# A nanobody against the strands and loops of a DUF1934 protein

This site on a DUF1934 domain-containing protein from Bacillales poses a mixed chemical problem. Its strands carry aliphatic and aromatic side chains alongside polar and charged ones, and the neighbouring loops are rich in acids. A binder has to cover this patchwork while making up for the water it strips from polar groups.

Target sequence: MTTPKSKVRIRLESRSDTDKSVQGYEGDLYIKGAHVYVRYEEPLGEQGRTATLIKLERRELRIVRQGDVQAEQTFVAGEKRVGFYQNEHGRMELEMHTHALENALEMGLGTVRWSYDLYVAGEPAGLFRVQLSIEEA

Starting nanobody: EVQLVESGGGLVQPGGSLRLSCAASGFVSDNSFMSWVRQAPGKGLEWVATIGGFLGAKDYVDSVKGRFTISRDNAKKSLYLQMNSLRAEDTAVYYCARIDFLRFFLEYRGQGTLVTVSS

Here is the predicted structure of the unmutated complex.
Amino acid sequence: MTTPKSKVRIRLESRSDTDKSVQGYEGDLYIKGAHVYVRYEEPLGEQGRTATLIKLERRELRIVRQGDVQAEQTFVAGEKRVGFYQNEHGRMELEMHTHALENALEMGLGTVRWSYDLYVAGEPAGLFRVQLSIEEA
Amino acid sequence: EVQLVESGGGLVQPGGSLRLSCAASGFVSDNSFMSWVRQAPGKGLEWVATIGGFLGAKDYVDSVKGRFTISRDNAKKSLYLQMNSLRAEDTAVYYCARIDFLRFFLEYRGQGTLVTVSS
Repeated sequence: MTTPKSKVRIRLESRSDTDKSVQGYEGDLYIKGAHVYVRYEEPLGEQGRTATLIKLERRELRIVRQGDVQAEQTFVAGEKRVGFYQNEHGRMELEMHTHALENALEMGLGTVRWSYDLYVAGEPAGLFRVQLSIEEA
Repeated sequence: EVQLVESGGGLVQPGGSLRLSCAASGFVSDNSFMSWVRQAPGKGLEWVATIGGFLGAKDYVDSVKGRFTISRDNAKKSLYLQMNSLRAEDTAVYYCARIDFLRFFLEYRGQGTLVTVSS
């Protein structure tokens, strides 16, 4: 089942042992079958024009970026997944070692939480805990 | 707020050496990847070198391998680029950059320091 696009407010909270970040966006939400899609614009890269798509289902979260920055990251609890981050200067291989993924969305609204270790070009880059919140605009 | 300030640029003859410094103020994680990028007159940004945080792994663009050395001092929140055997094509504004993995790969970059390699 595919729903029409809805306007949403998106809030990303990310934490490490020593720091916390909160970022907010306005974007579009739609649902196709068991998949929830959220799309918004980020000011990343040289021109500051990058579209971000988050694809959510019960056990998997995938982030895709296109524009000045290209990136793909996949998070599945208990799994190691390979992705990449690429800008005009080069490409870095990413590994996400996801420890937990809790999807508490109802009709695409609510929260998703996950935690993972990140490796960038083979080097440990940190342990992160993220909460994505999706609300009607 | 994180601020990055580059210094050490100047005019140097071909074959000469310079050492660039980058001082960070504000919070900077010891695990951050830090990089040098440069912009020659009328051209886009070019990646030069990166140093990892935890293992300290170093990587360089091919055109500077064997001539440039990247290093960091986490206690001083500083990044360095030792540039030897400089060539005219190394003329550029050099920027220090930090990628913030907590903030989903947000890139911070300073105002730059000019290196001119000319006879």

The structures are predictions, and every change in binding is computed from them rather than measured. Residues are numbered sequentially along each chain, not by an antibody scheme. Each mutant is made from and compared with the current lead, initially the starting nanobody.

## The CDR3 tip and the patch around target Glu123

The mutant p.Leu102Glu/p.Phe104Met is predicted to be damaging. In the current lead, binder Leu102 lies against target Ser14, Ser21 and Phe128, with a backbone hydrogen bond to Ser14, while binder Phe104 covers target Leu12 and Val130. The mutant cannot be placed reliably. Burying a carboxylate and losing a ring are both plausible costs.

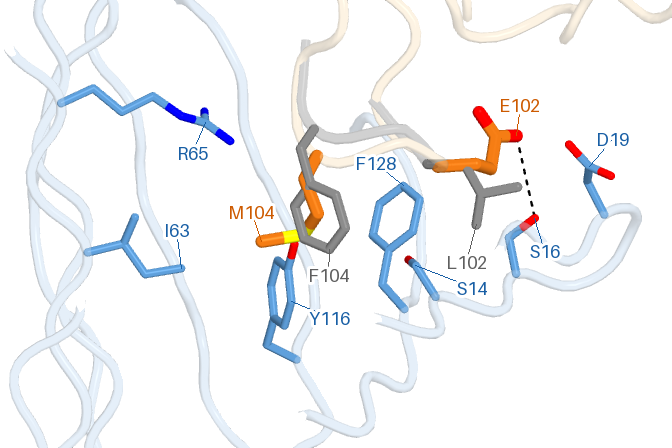
The site of p.Leu102Glu/p.Phe104Met, with old side chains gray, new ones orange, and target residues, including Ser14, Arg65 and Phe128, blue. Throughout, dashed lines are the polar contacts of just the one model drawn; the text goes by what most predictions agree on, which may be fewer bonds.

For p.Phe33Arg/p.Gly53Arg, the prediction is severely damaging. Binder Phe33 in CDR1 rests on target Val120 and Glu123, and binder Gly53 in CDR2 makes a backbone hydrogen bond to that glutamate. With arginines there, no dependable binding mode emerges, perhaps because their bulk outweighs any attraction to the acid.

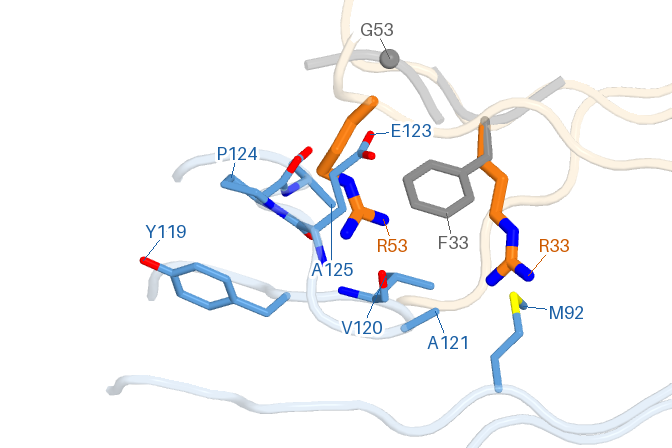
The p.Phe33Arg/p.Gly53Arg mutant overlaid on the earlier pose, beside target Met92, Val120 and Glu123.

Combining p.Gly52Glu/p.Leu102Thr is predicted to be very damaging. Binder Gly52 only grazes target Glu123, so a glutamate could bring like charges together, while threonine offers less nonpolar surface than binder Leu102. Both are inferences, since the mutant's placement is uncertain.

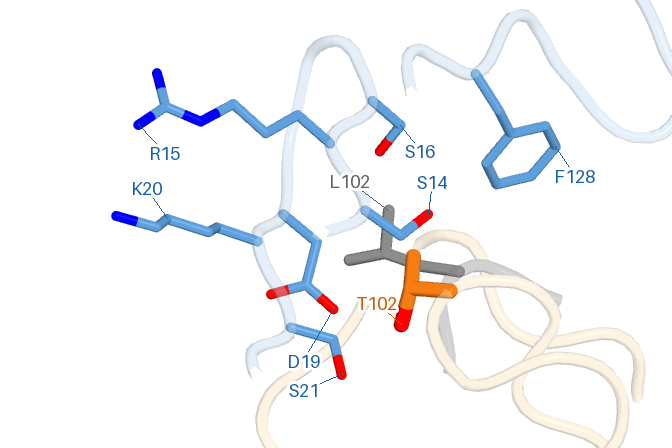
The p.Leu102Thr mutation among target Ser14, Ser21 and Phe128.

A strongly damaging effect is predicted for p.Ala57Ser/p.Arg103Glu. Binder Ala57 hydrogen-bonds through its backbone to target Glu123, and binder Arg103 forms a salt bridge with target Asp19 and a hydrogen bond to the Lys20 backbone. The mutant has no convincing pose. Charge reversal beside the aspartate is a reasonable suspect, though the serine may contribute.

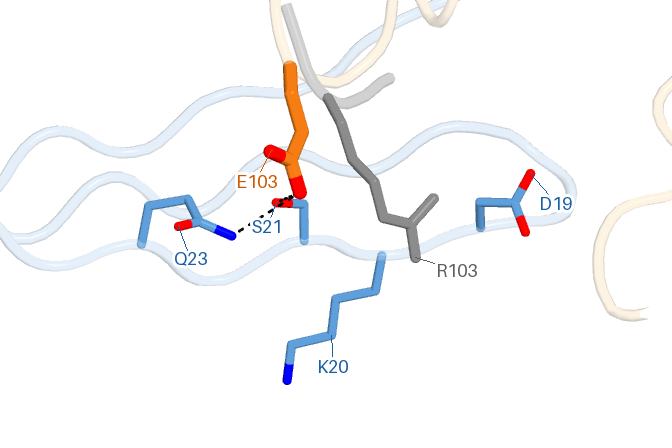
The p.Arg103Glu mutation beside target Asp19, Lys20 and Ser21.

The pair p.Phe33Arg/p.Arg103Gly is also predicted to be severely damaging. It removes both the ring on target Val120 and the charge paired with target Asp19, and the modelled complex is too uncertain to show whether anything replaces them.

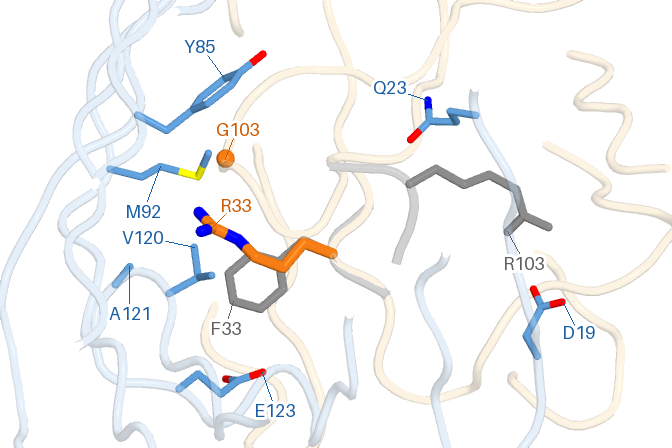
The p.Phe33Arg/p.Arg103Gly mutant overlaid on the earlier pose, with target Asp19, Val120 and Glu123.

With p.Phe101Ser/p.Phe105Gln, the computed effect is highly damaging. Binder Phe101 sits on target Leu118, Val120, Ala125 and Phe128, and binder Phe105 on target Tyr85 and Leu94. No trustworthy pose remains, presumably because smaller polar side chains cover this greasy surface poorly.

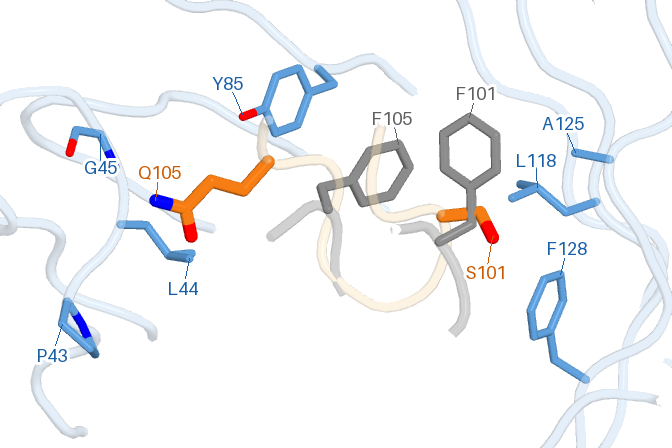
The p.Phe101Ser/p.Phe105Gln mutations with target Tyr85, Leu118 and Phe128.

The mutant p.Gly52Asn/p.Leu55Ser is predicted to be strongly advantageous and becomes the current lead. Binder Leu55 lies against target Glu123 and Pro124, whereas the new Asn52 and Ser55 only brush them. The pose shifts: binder positions 53 to 55 give up backbone hydrogen bonds to target Glu123, binder Phe27 reaches target Lys20 and Ser21, and binder Ser29 meets target Asp19. The gain may come from this reseating, since the local contacts do not explain it.

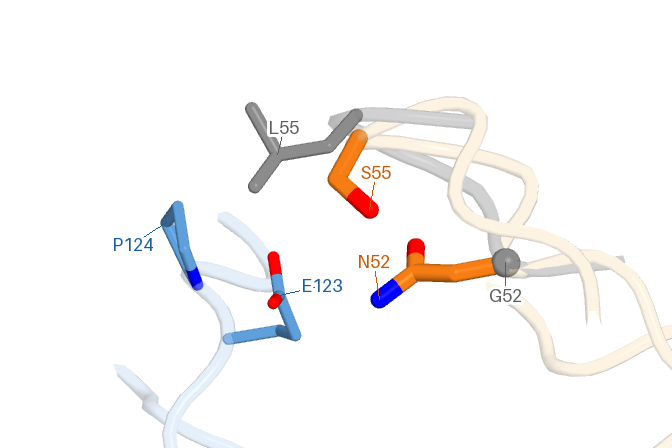
The p.Gly52Asn/p.Leu55Ser mutations near target Glu123 and Pro124, with the earlier binder overlaid on the mutant's pose.

## The CDR3 flanks and the CDR1 and CDR2 rim

Introducing p.Ile99Phe/p.Leu106Asn is predicted to be damaging. Either side chain at binder position 99 contacts target Tyr85. Binder Leu106 leans on target Glu42 and Arg65, which asparagine only skims. Binder Phe27 also loses target Lys20 and Ser21, and binder Phe105 loses target Gln73, suggesting a generally looser fit.

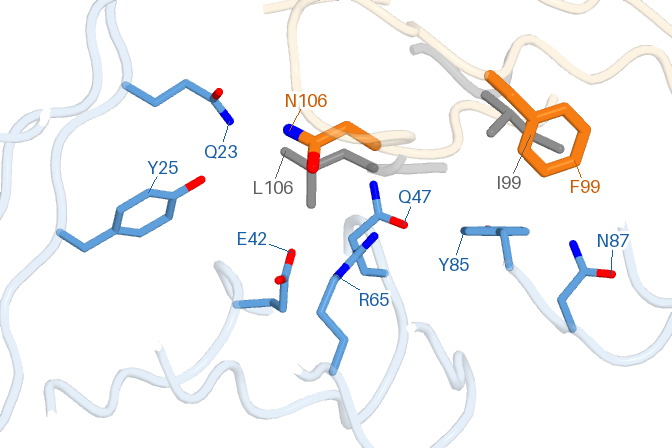
The p.Ile99Phe/p.Leu106Asn mutations with target Glu42, Arg65 and Tyr85.

For p.Phe27Leu/p.Phe54Tyr, the prediction is advantageous, and both mutations are carried forward. Binder Leu27 gives up the phenylalanine's hold on target Asp19 to Ser21, while Tyr54 covers the same target stretch as its predecessor, Pro124 to Gly126. Elsewhere, binder Glu107 gains target Asn87 and binder Phe105 loses target Gln73. These contacts offer no clear reason for the improvement.

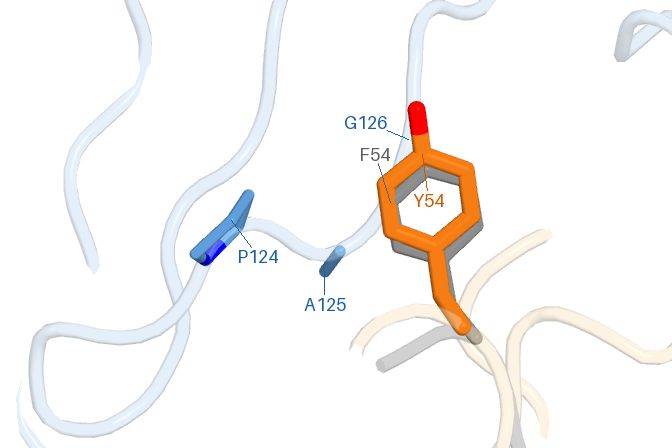
The p.Phe54Tyr mutation against target Pro124, Ala125 and Gly126.

The pair p.Asp30Asn/p.Phe33Leu is predicted to be advantageous and joins the current lead. Binder Asp30 hardly reaches target Thr18, whereas Asn30 makes a backbone hydrogen bond to target Asp19, which also gains a salt bridge from binder Lys77. Binder Leu33 keeps target Met92 but lets go of Val120. Removing a negative charge near an acidic loop plausibly helps, although neither mutation is tested alone.

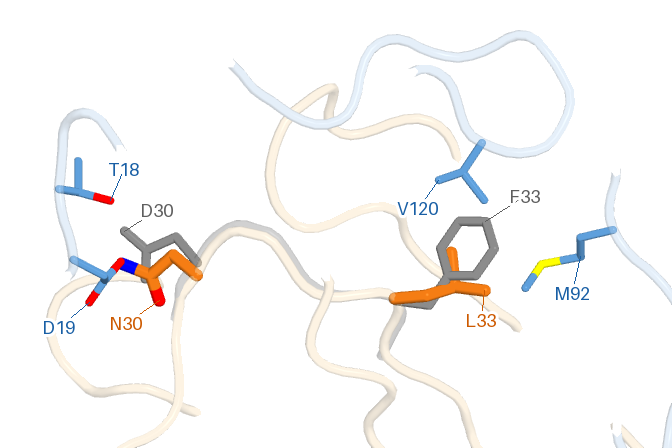
The p.Asp30Asn/p.Phe33Leu mutations with target Thr18, Asp19, Met92 and Val120.

A damaging effect is predicted for p.Ile99Leu/p.Leu106Gly. Binder Leu99 still meets target Tyr85, but glycine loses the light touch of Leu106 around target Glu42 and Arg65. Binder Phe105 loses target Val120 and its backbone hydrogen bond to Arg65, and binder Asn30 loses its bond to target Asp19. Glycine may leave the loop too flexible.

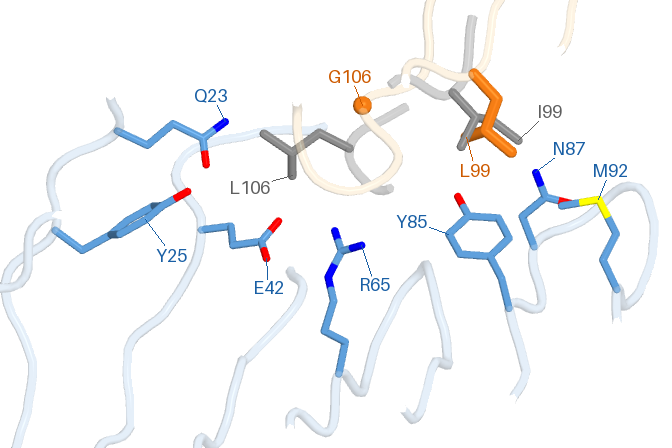
The p.Ile99Leu/p.Leu106Gly mutations with target Glu42, Arg65 and Tyr85.

The mutant p.Tyr54Ile/p.Leu106Gly is likewise predicted to be damaging. Binder Ile54 retains target Pro124 and Ala125 but not Gly126, and binder Gly106 merely grazes target Gln47. Binder Ser55 gains contact with target Glu123, while binder Phe105 slips off target Leu118. Reduced coverage at either site could be responsible.

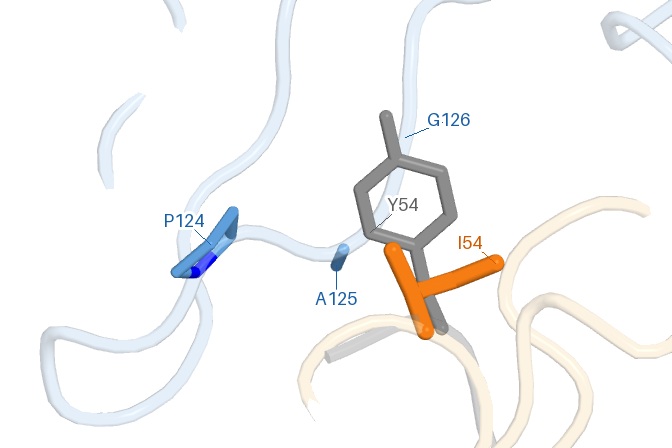
The p.Tyr54Ile mutation against target Pro124, Ala125 and Gly126.

## The target's Asp19 loop and the surface around its Tyr85

With p.Asn30Tyr/p.Phe105Glu, the predicted effect is damaging. Binder Phe105 now spans target Gln73, Tyr85, Leu94, Leu118 and Val120. Glutamate abandons that packing and sits near target Glu42, where repulsion is likely. Binder Tyr30 makes only glancing contact with target Asp19, and the salt bridge from binder Lys77 disappears, so both mutations may contribute.

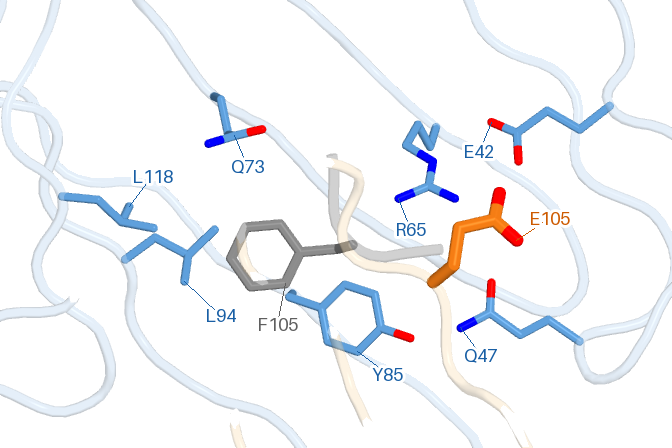
The p.Phe105Glu mutation among target Glu42, Arg65, Tyr85 and Leu94.

Combining p.Asn30Arg/p.Ile99Leu is predicted to be tolerated, with essentially no change, so the current lead stays. Binder Arg30 trades the backbone hydrogen bond to target Asp19 for a salt bridge to target Asp17, while binder Lys77 loses its own bridge. Binder Leu99 keeps target Tyr85. Gains and losses appear to cancel.

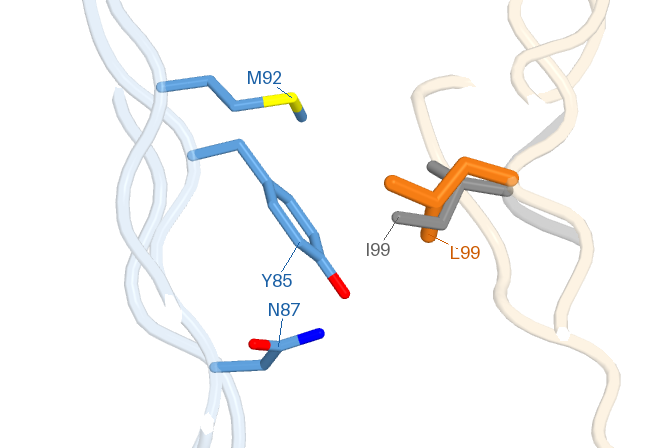
The p.Ile99Leu mutation beside target Tyr85, Asn87 and Met92.

The pair p.Phe101Trp/p.Phe105Tyr is also predicted to be tolerated and is not carried forward. Binder Trp101 keeps target Leu118 and Val120, exchanging Ala125 for Tyr85 and Phe128. Binder Tyr105 adds hydrogen bonds to target Gln73 and Tyr116 but loses Leu94 and Val120. Binder Asn30 and Lys77 release target Asp19, which may offset the new contacts.

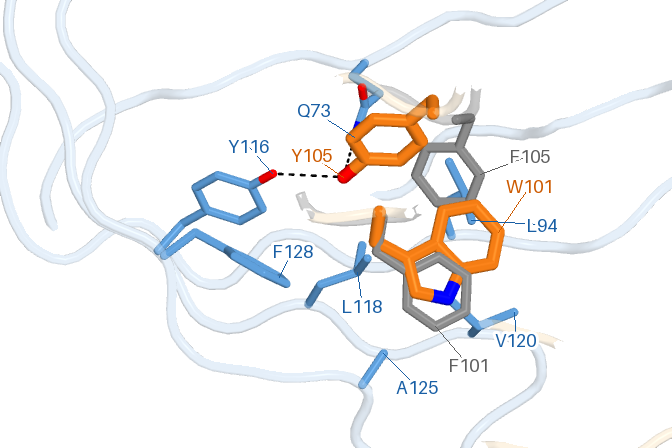
The p.Phe101Trp/p.Phe105Tyr mutations with target Gln73, Tyr116, Leu118 and Phe128.

## The whole interface

The best design carries p.Phe27Leu/p.Asp30Asn/p.Phe33Leu/p.Gly52Asn/p.Phe54Tyr/p.Leu55Ser. Its interface is confidently modelled, and it is predicted to bind far better than the start.

Final sequence: EVQLVESGGGLVQPGGSLRLSCAASGLVSNNSLMSWVRQAPGKGLEWVATINGYSGAKDYVDSVKGRFTISRDNAKKSLYLQMNSLRAEDTAVYYCARIDFLRFFLEYRGQGTLVTVSS

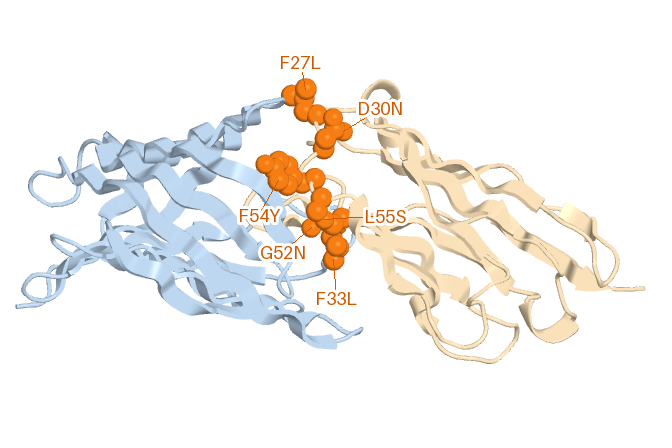
The final complex, with the target pale blue, the binder pale orange and side chains that differ from the start as orange spheres.

The predictions favor a hydrophobic CDR3 at the centre: aromatic rings at binder positions 101 and 105 over target Leu118 and its neighbours, leucine at 102 beside target Phe128, and phenylalanine at 104 against target Leu12, Ile63, Trp114 and Val130. Around these, they favor keeping binder Arg103 and Leu106, with isoleucine or leucine at 99.

At the rim, they favor binder Asn52 and Ser55, which in the final model hydrogen-bond to the target's Pro124 backbone and Glu123 respectively, and a ring at 54 along target Pro124 to Gly126. Near target Asp19, asparagine or arginine suits binder position 30, while leucine suffices at 27 and 33.

Because the mutations come in pairs, these individual preferences remain inferences. The predictions disfavor combinations that put acids at binder positions 52, 102, 103 or 105, arginine at 33 or 53, or glycine or smaller polar residues in place of the large CDR3 side chains.